Target, the polymerase beta nucleotidyltransferase domain-containing protein from the Parcubacteria group: MPVVFLFPAAWYYKRVEKIDKIKEKASNLAKKYDLDLLVLFGSQVSGRTHKKSDYDIGFISKHPKGLEEEIRMEFELSEDLRVGKIDLVNLKKASPLLMKSVTDNSILLYQREPTLYARFKIYALKLFIEARRLFDLREVVIQKFILKHSPR

Starting minibinder: MYSKEEQKEFIKFLIEEFDLEDDAERLVENGFDLEKLYEIAAEVIDSGIEDDDEAMEEIEKELEKYGLSEELLNDALLLAMVIWMALQEEKEAQ

Computed backbone of the complex, before any changes:
């Protein structure tokens, strides 16, 4: 058996340790900036690595953060995690499609309260359902218009 | 009320419809019975609760009895709420 097969747990354990370190740094930042939720999403979660070391991190804060604070948080996360680029996203300002994407594929980094992550995902799903209903209504209107201009 | 087999298919349909395969898989891999989430959601339907926030609080209260890790509690609450919302929509459509 190749040595690689004898150590599958080693690479898994190192990945788990990396995530734990990310959660530790994220928790420190969340407490410093009084954040409610931090999640990792995008390519780092899906395993698609062609976007070299980009980290998509979403946050929720009950108290509004201005652009300057967001830049500071991005910089501090980049330094704390020792990564080249952090893309920090305010999830309260995110589109329903972006929120749904986070719901589908994310890793919880920090939540102030035990079920806040689930509550965000439920909210995102509710917005996604409403958006689909509006899309379906548009399809009905388009079909109605087409039928009106069809001589049959 | 769905039969046991219909409940399994209903849950599977919702998981696929809302892209919850990873959330459901974490629960199953850790020994949690997804049909229990249906039972909890159905009990909340039967109680007459119609407000989303009230339903969520009641479901969370029931889930606390299972001693789930924080990660699994989030997965269970999300999936149970999806089931509840689907059952509530069916009830209102009748």
């Amino acid at each position: 058996m190749p040595v690689v097969f004898l150590f599958p747990a080693a690479w898994y354990y190192k990945r788990v340790e990396k995530i734990d370190k990310i959660k530790e740094k994220a928790s420190n930042l969340a407490k410093k900036y009084d954040l409610d939720l931090l999640v990792l999403f995008g390519s780092q979660v899906s395993g698609r690595t062609h976007k070299k070391s980009d980290y998509d991190i979403g946050f929720i804060s009950k108290h509004p953060k201005g652009l300057e604070e967001e830049i500071r948080m991005e910089f501090e996360l980049s330094e704390d995690l020792r990564v080249g680029k952090i893309d920090l996203v305010n999830l309260k300002k995110a589109s329903p499609l972006l929120m749904k994407s986070v719901t589908d594929n994310s890793i919880l980094l920090y939540q102030r309260e035990p079920t806040l992550y689930a509550r965000f995902k439920i909210y995102a799903l509710k917005l996604f359902i409403e958006a689909r209903r509006l899309f379906d209504l548009r399809e009905v209107v388009i079909q109605k218009f087409i039928l009106k201009h069809s001589p049959r | 009320m769905y039969s046991k087999e219909e409940q399994k298919e209903f849950i599977k349909f919702l998981i696929e419809e809302f892209d919850l395969e990873d959330d459901a898989e974490r629960l199953v891999e850790n020994g949690f019975d997804l049909e229990k989430l249906y039972e909890i959601a159905a009990e909340v339907i039967d109680s007459g609760i119609e407000d989303d926030d009230e339903a969520m609080e009641e479901i969370e209260k029931e889930l606390e009895k299972y001693g789930l890790s924080e990660e699994l509690l989030n997965d269970a609450l999300l999936l149970a709420m999806v089931i509840w919302m689907a059952l509530q929509e069916e009830k209102e459509a009748q």

All structures and changes in binding described here are computed predictions, not measurements.

## Step 1

True or false: a binder with Arg26 to Trp, Asp52 to Tyr, Leu77 to Tyr and Met85 to Val would outperform the starting design.

Prediction: False, it is expected to underperform, so the start remains the incumbent. Originally, Asp52 forms a salt bridge with target Lys126, Met85 rests against that lysine, Leu77 meets target Thr115 and Ala118, and Arg26 lies near target Lys121. The variant cannot be placed reliably, and no single substitution can be blamed.

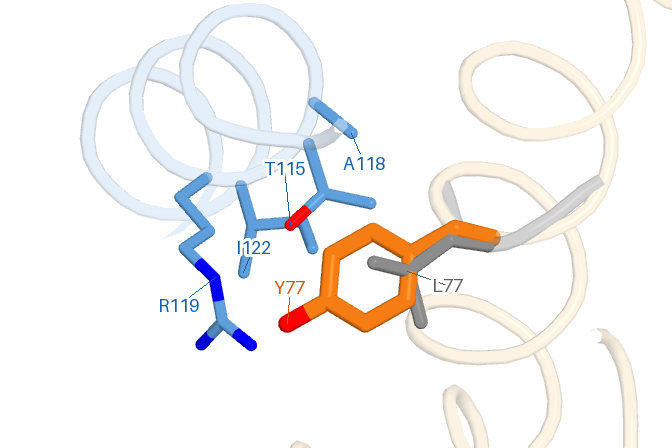
Leu77 to Tyr, with the old side chain gray, the new one orange, and target Thr115, Ala118, Arg119 and Ile122 blue. The close-ups each come from a single predicted structure, whose polar contacts are dashed; the description keeps to bonds found in a majority of the models.

## Step 2

Suppose Phe18 to Tyr, Glu21 to Phe and Glu60 to His were present. Would this be a poorer binder?

Prediction: No, it is modelled as a better one, and all three carry forward. Tyr18 keeps target Ile129 but leaves Leu125, while position 21 has no stable contact either way. His60 lies against target Pro114 and Thr115, giving up glutamate's bonds to Thr115 and Arg119. The binder shifts, and its Asp53 now pairs with Arg119, which may compensate.

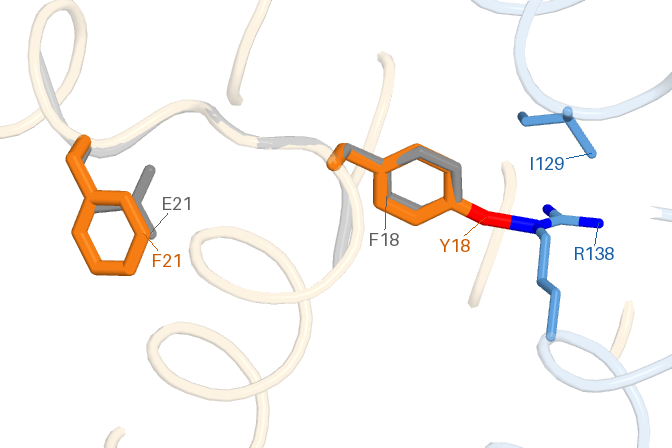
Phe18 to Tyr and Glu21 to Phe, with target Ile129 and Arg138.

## Step 3

What binding outcome is expected from Leu77 to Trp?

Prediction: Likely much impaired relative to the incumbent, which stays. Leu77, in the binder's fifth helix, sits against target Thr115 and Ala118. The variant has no dependable pose, but tryptophan is plausibly too bulky for such a close approach to the target helix.

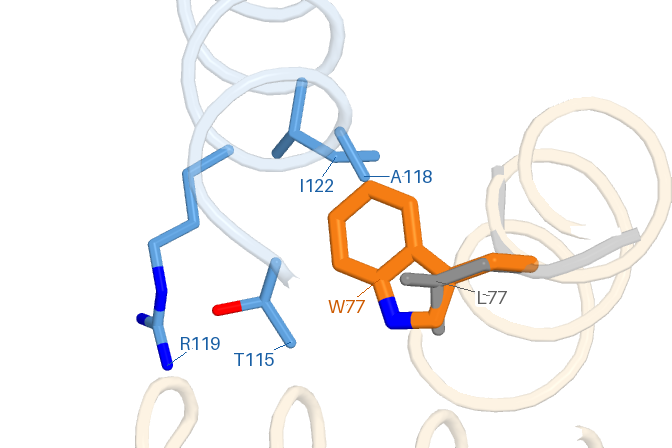
Leu77 to Trp, with target Thr115, Ala118, Arg119 and Ile122.

## Step 4

True or false: the Glu89 to Gly variant would outperform the incumbent.

Prediction: False, its computed binding is worse, and Glu89 stays. This fifth-helix glutamate pairs with target Arg138 in the incumbent. The variant's placement is uncertain, but glycine both removes the charge and tends to destabilize helices, and either could matter.

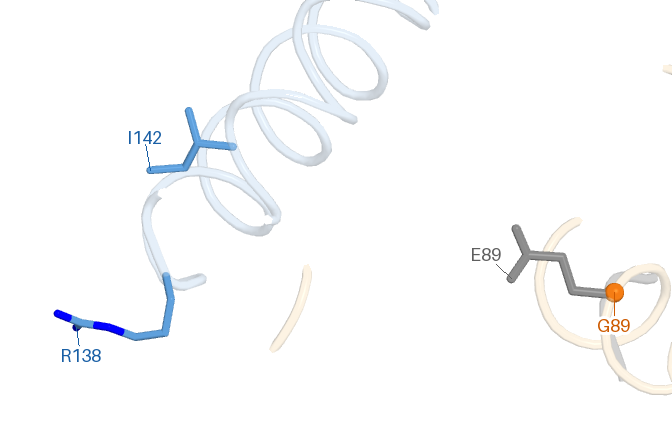
Glu89 to Gly, with target Arg138 and Ile142.

## Step 5

Suppose the binder carried Phe13 to Tyr, Glu57 to Phe and Glu70 to Leu. Would binding suffer?

Prediction: Yes, a large loss is expected, and the incumbent holds. Beforehand, Phe13 touches target Val141, Glu57 bonds to target Thr115 and Arg119, and Glu70 pairs with target Lys23 while touching Leu108. No trustworthy pose emerges afterward. Depriving basic target residues of acidic partners is a possible cause.

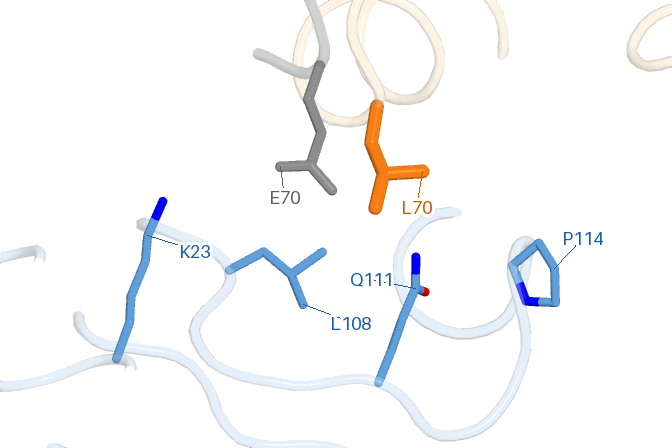
Glu70 to Leu, with target Lys23, Leu108, Gln111 and Pro114.

## Step 6

How should Phe10 to Met with Met56 to Tyr compare with the incumbent?

Prediction: Binding is likely far weaker, so neither is kept. Phe10 contacts target Phe145, and Met56, in the fourth helix, nestles against target Thr115, Ala118 and Arg119. A rigid ring may not fit where flexible methionine does, though the substitutions are tested together and their new contacts are unresolved.

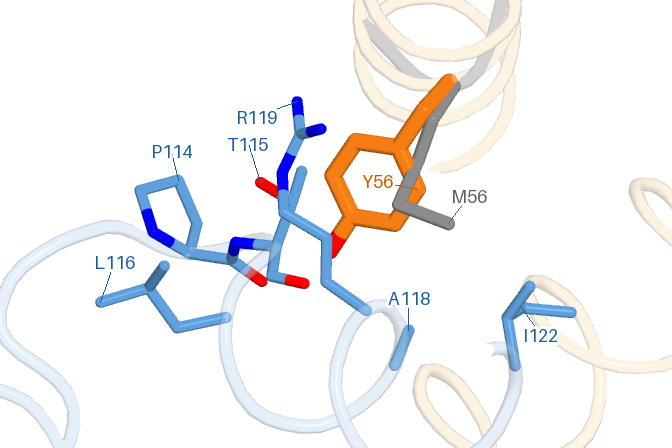
Met56 to Tyr, with target residues including Thr115, Ala118 and Arg119.

## Step 7

True or false: Leu78 to Phe would improve on the incumbent.

Prediction: True, modelled binding improves, and Phe78 is adopted. From the fifth helix, leucine reaches target Lys121 and Ile122. Phenylalanine keeps both and extends to Leu125, suggesting that its ring covers this largely nonpolar patch more fully. Binder Asp23 also regains a salt bridge with Lys121, although binder Arg26 brings a like charge nearby.

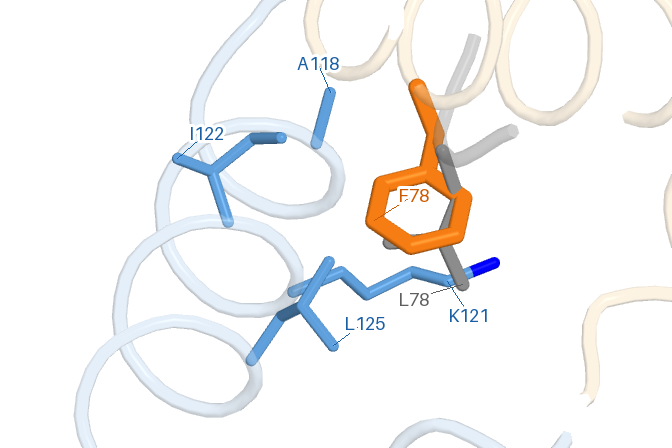
Leu78 to Phe, with target Ala118, Lys121, Ile122 and Leu125.

## Step 8

Suppose Phe13 to Tyr, Asp23 to Asn, Phe78 to Tyr and Glu89 to Tyr were combined. Would the binder be poorer?

Prediction: Yes, it is computed to be poorer, and all four are dropped. Position 13 loses target Phe145, Asn23 only grazes target Lys121 instead of forming a salt bridge, and Tyr78 loses target Leu125. Position 89, by now without a regular partner, merely brushes target Arg133 as tyrosine. The lost packing and charge pairing may both contribute.

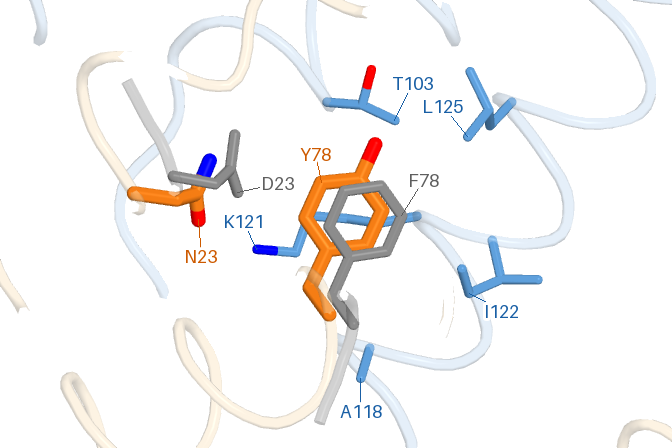
Phe78 to Tyr and Asp23 to Asn, with target residues including Lys121, Ile122 and Leu125.

## Step 9

What is the expected effect of Glu9 to Leu with Leu77 to Asn?

Prediction: Binding is likely impaired, leaving the incumbent in place. Position 9 loses a faint contact with target His149. Asn77 only skims target Pro114, Thr115 and Ala118, whereas leucine packs against the latter two. Asparagine is probably too small and polar here, although its effect is not isolated.

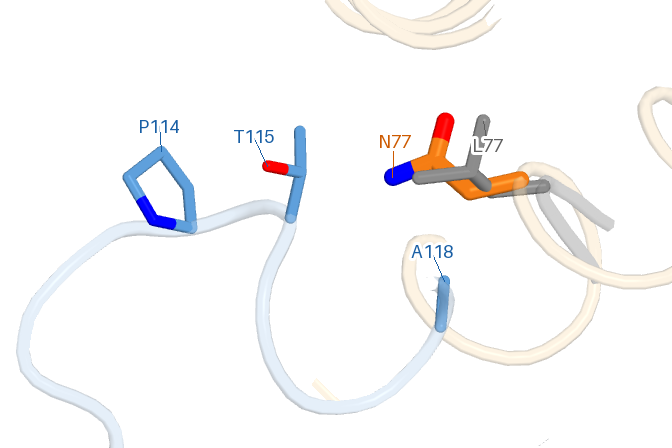
Leu77 to Asn, with target Pro114, Thr115 and Ala118.

## Step 10

True or false: Asp19 to Pro with Phe78 to Leu would beat the incumbent.

Prediction: False, predicted binding is far worse, and neither is retained. Pro19 removes a negative charge from a binder loop near target Asp104, but makes only glancing contact there and with Lys100. Leu78 gives up target Leu125, and binder Glu17 loses its salt bridge to target Arg132. Undoing the gain of step 7 probably explains part of the decline.

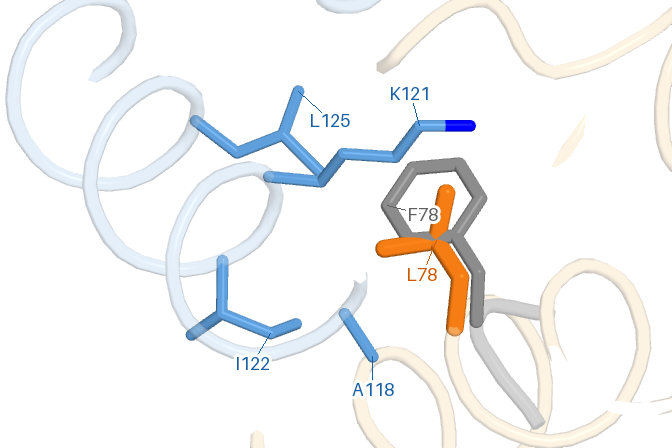
Phe78 to Leu, with target Ala118, Lys121, Ile122 and Leu125.

## Step 11

Suppose Asp23 to Tyr, Asp52 to Glu, Met56 to Ile and Glu71 to Asp were present. Would binding weaken?

Prediction: No, it is expected to strengthen, making this the incumbent. Tyr23 trades a salt bridge with target Lys121 for packing against Lys121 and Asp104, plus hydrogen bonds to Asp104 and the Thr103 backbone. Glu52 preserves the pairing with target Lys126. Ile56 keeps target Thr115 and Arg119 while exchanging Ala118 for Ile122. Asp71 retains target Lys23 and adds a hydrogen bond to the Leu108 backbone. The new hydrogen bonds may help, but credit belongs to the set.

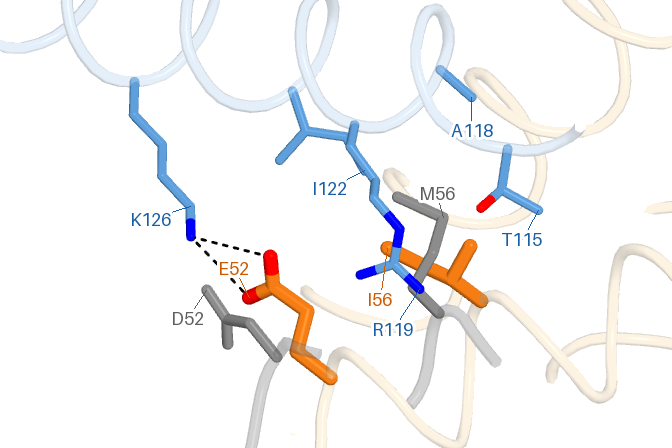
Met56 to Ile and Asp52 to Glu, with target Thr115, Ala118, Arg119, Ile122 and Lys126.

## Step 12

How is Glu25 to Phe expected to affect binding?

Prediction: It is likely to be greatly impaired, so Glu25 stays. Neither side chain at this second-helix position consistently touches the target, so the contacts do not explain the result.

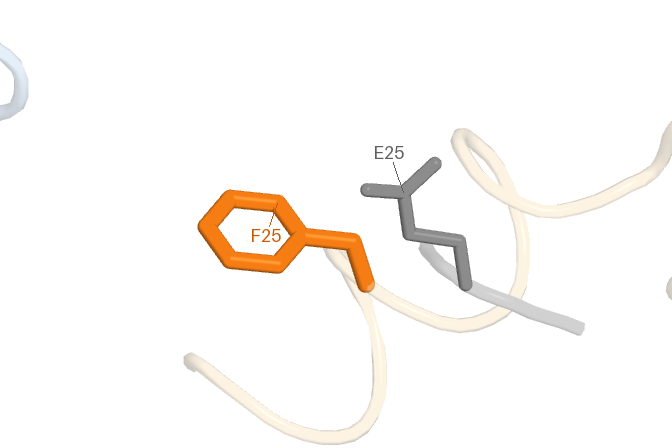
Glu25 to Phe, with no target residue near enough to draw.

## Step 13

True or false: Tyr23 to Glu, Ile56 to Met, His60 to Gln and Asp71 to Glu would together outperform the incumbent.

Prediction: False, the variant is modelled to bind far less well and is discarded. Glu23 pairs with target Lys121 but forfeits tyrosine's hydrogen bonds, Met56 leaves target Thr115, and Glu71 disengages. Gln60 loses target Pro114 and hydrogen-bonds to Thr115 and Arg119, while binder Asp53 and Glu57 lose their salt bridges to that arginine. The new bonds apparently fail to offset the disrupted network.

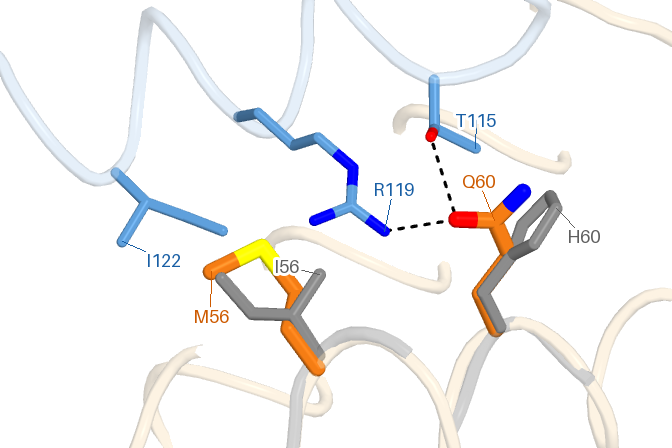
Ile56 to Met and His60 to Gln, with target Thr115, Arg119 and Ile122.

## Step 14

Suppose Glu17 to Lys and Phe32 to Val were introduced. Would the binder become poorer?

Prediction: No, it is computed to bind better, and both carry forward. Lys17, in the first helix, loses glutamate's salt bridge with target Arg132 but keeps the hydrogen bond made through its own backbone. Loop position 32 has no lasting target contact in either form. The salt bridge seems dispensable here, but the contacts leave the gain unexplained.

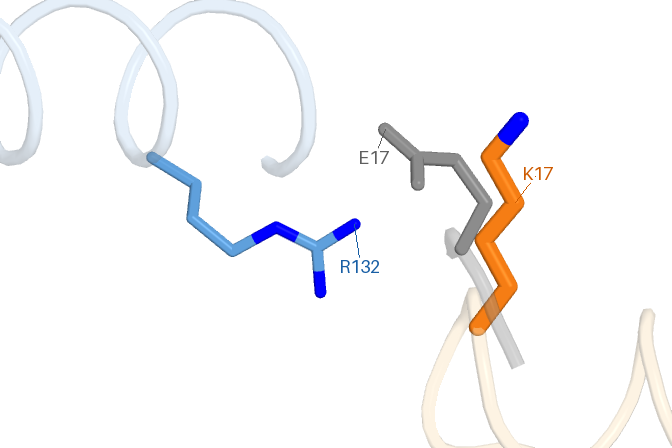
Glu17 to Lys, with target Arg132.

## Step 15

What outcome is expected from Leu20 to Glu, His60 to Leu and Tyr66 to Met?

Prediction: Binding is likely much worse, and the incumbent stands. Where Leu20 just brushes target Lys100, Glu20 forms a salt bridge but also approaches the like-charged Asp104. Leu60 scarcely reaches target Pro114 and Thr115, where histidine sat firmly, and position 66 remains unengaged. Binder Asp19 and Arg26 lose hydrogen bonds to target Lys100 and Asp104, respectively. Repulsion and looser packing could both contribute.

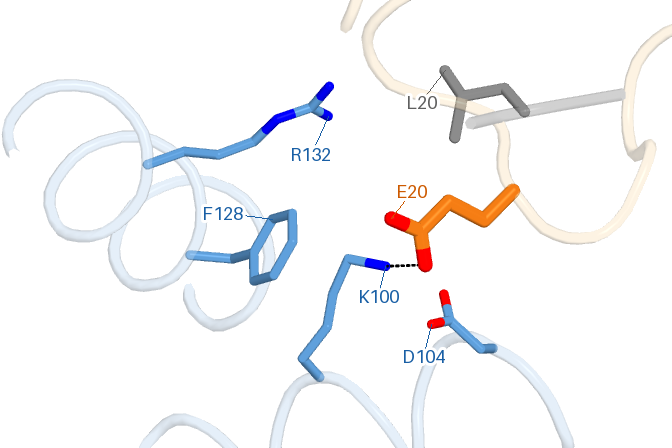
Leu20 to Glu, with target Lys100, Asp104, Phe128 and Arg132.

## What this target wants

The best design overall, predicted to bind far better than the start, is: MYSKEEQKEFIKFLIEKYDLFDYAERLVENGVDLEKLYEIAAEVIDSGIEDEDEAIEEIHKELEKYGLSEDLLNDALFLAMVIWMALQEEKEAQ

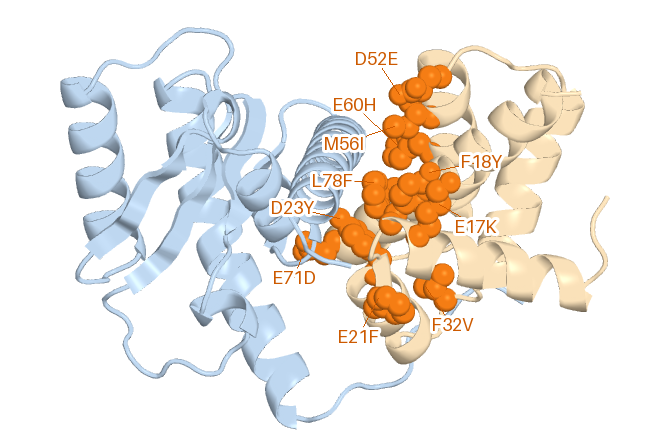
The final complex, with the target pale blue, the binder pale orange and side chains that differ from the start as orange spheres.

The predictions favor close packing along the target helix from Thr115 to Ile129. The clearest preferences are a medium nonpolar side chain at binder position 77, leucine, and phenylalanine at 78, reaching target Leu125. Binder Tyr18, Ile56, His60, Met81 and Met85 extend this surface.

Around it, the models favor acids facing the target's bases: binder Glu52 with Lys126, Asp53 and Glu57 with Arg119, Asp71 with Lys23, and Asp75 with Lys121. Binder Tyr23 offers both a ring and hydrogen bonding near target Thr103 and Asp104. These preferences rest on contacts and grouped substitutions, so they are less certain.

The predictions disfavor tryptophan at binder position 77, glycine at 89 and phenylalanine at 25, even though the last makes no stable contact. More tentatively, they argue against tyrosine at 56, 77 or 78, asparagine at 77, replacing His60, removing the acidic partners, and placing a negative charge beside target Asp104.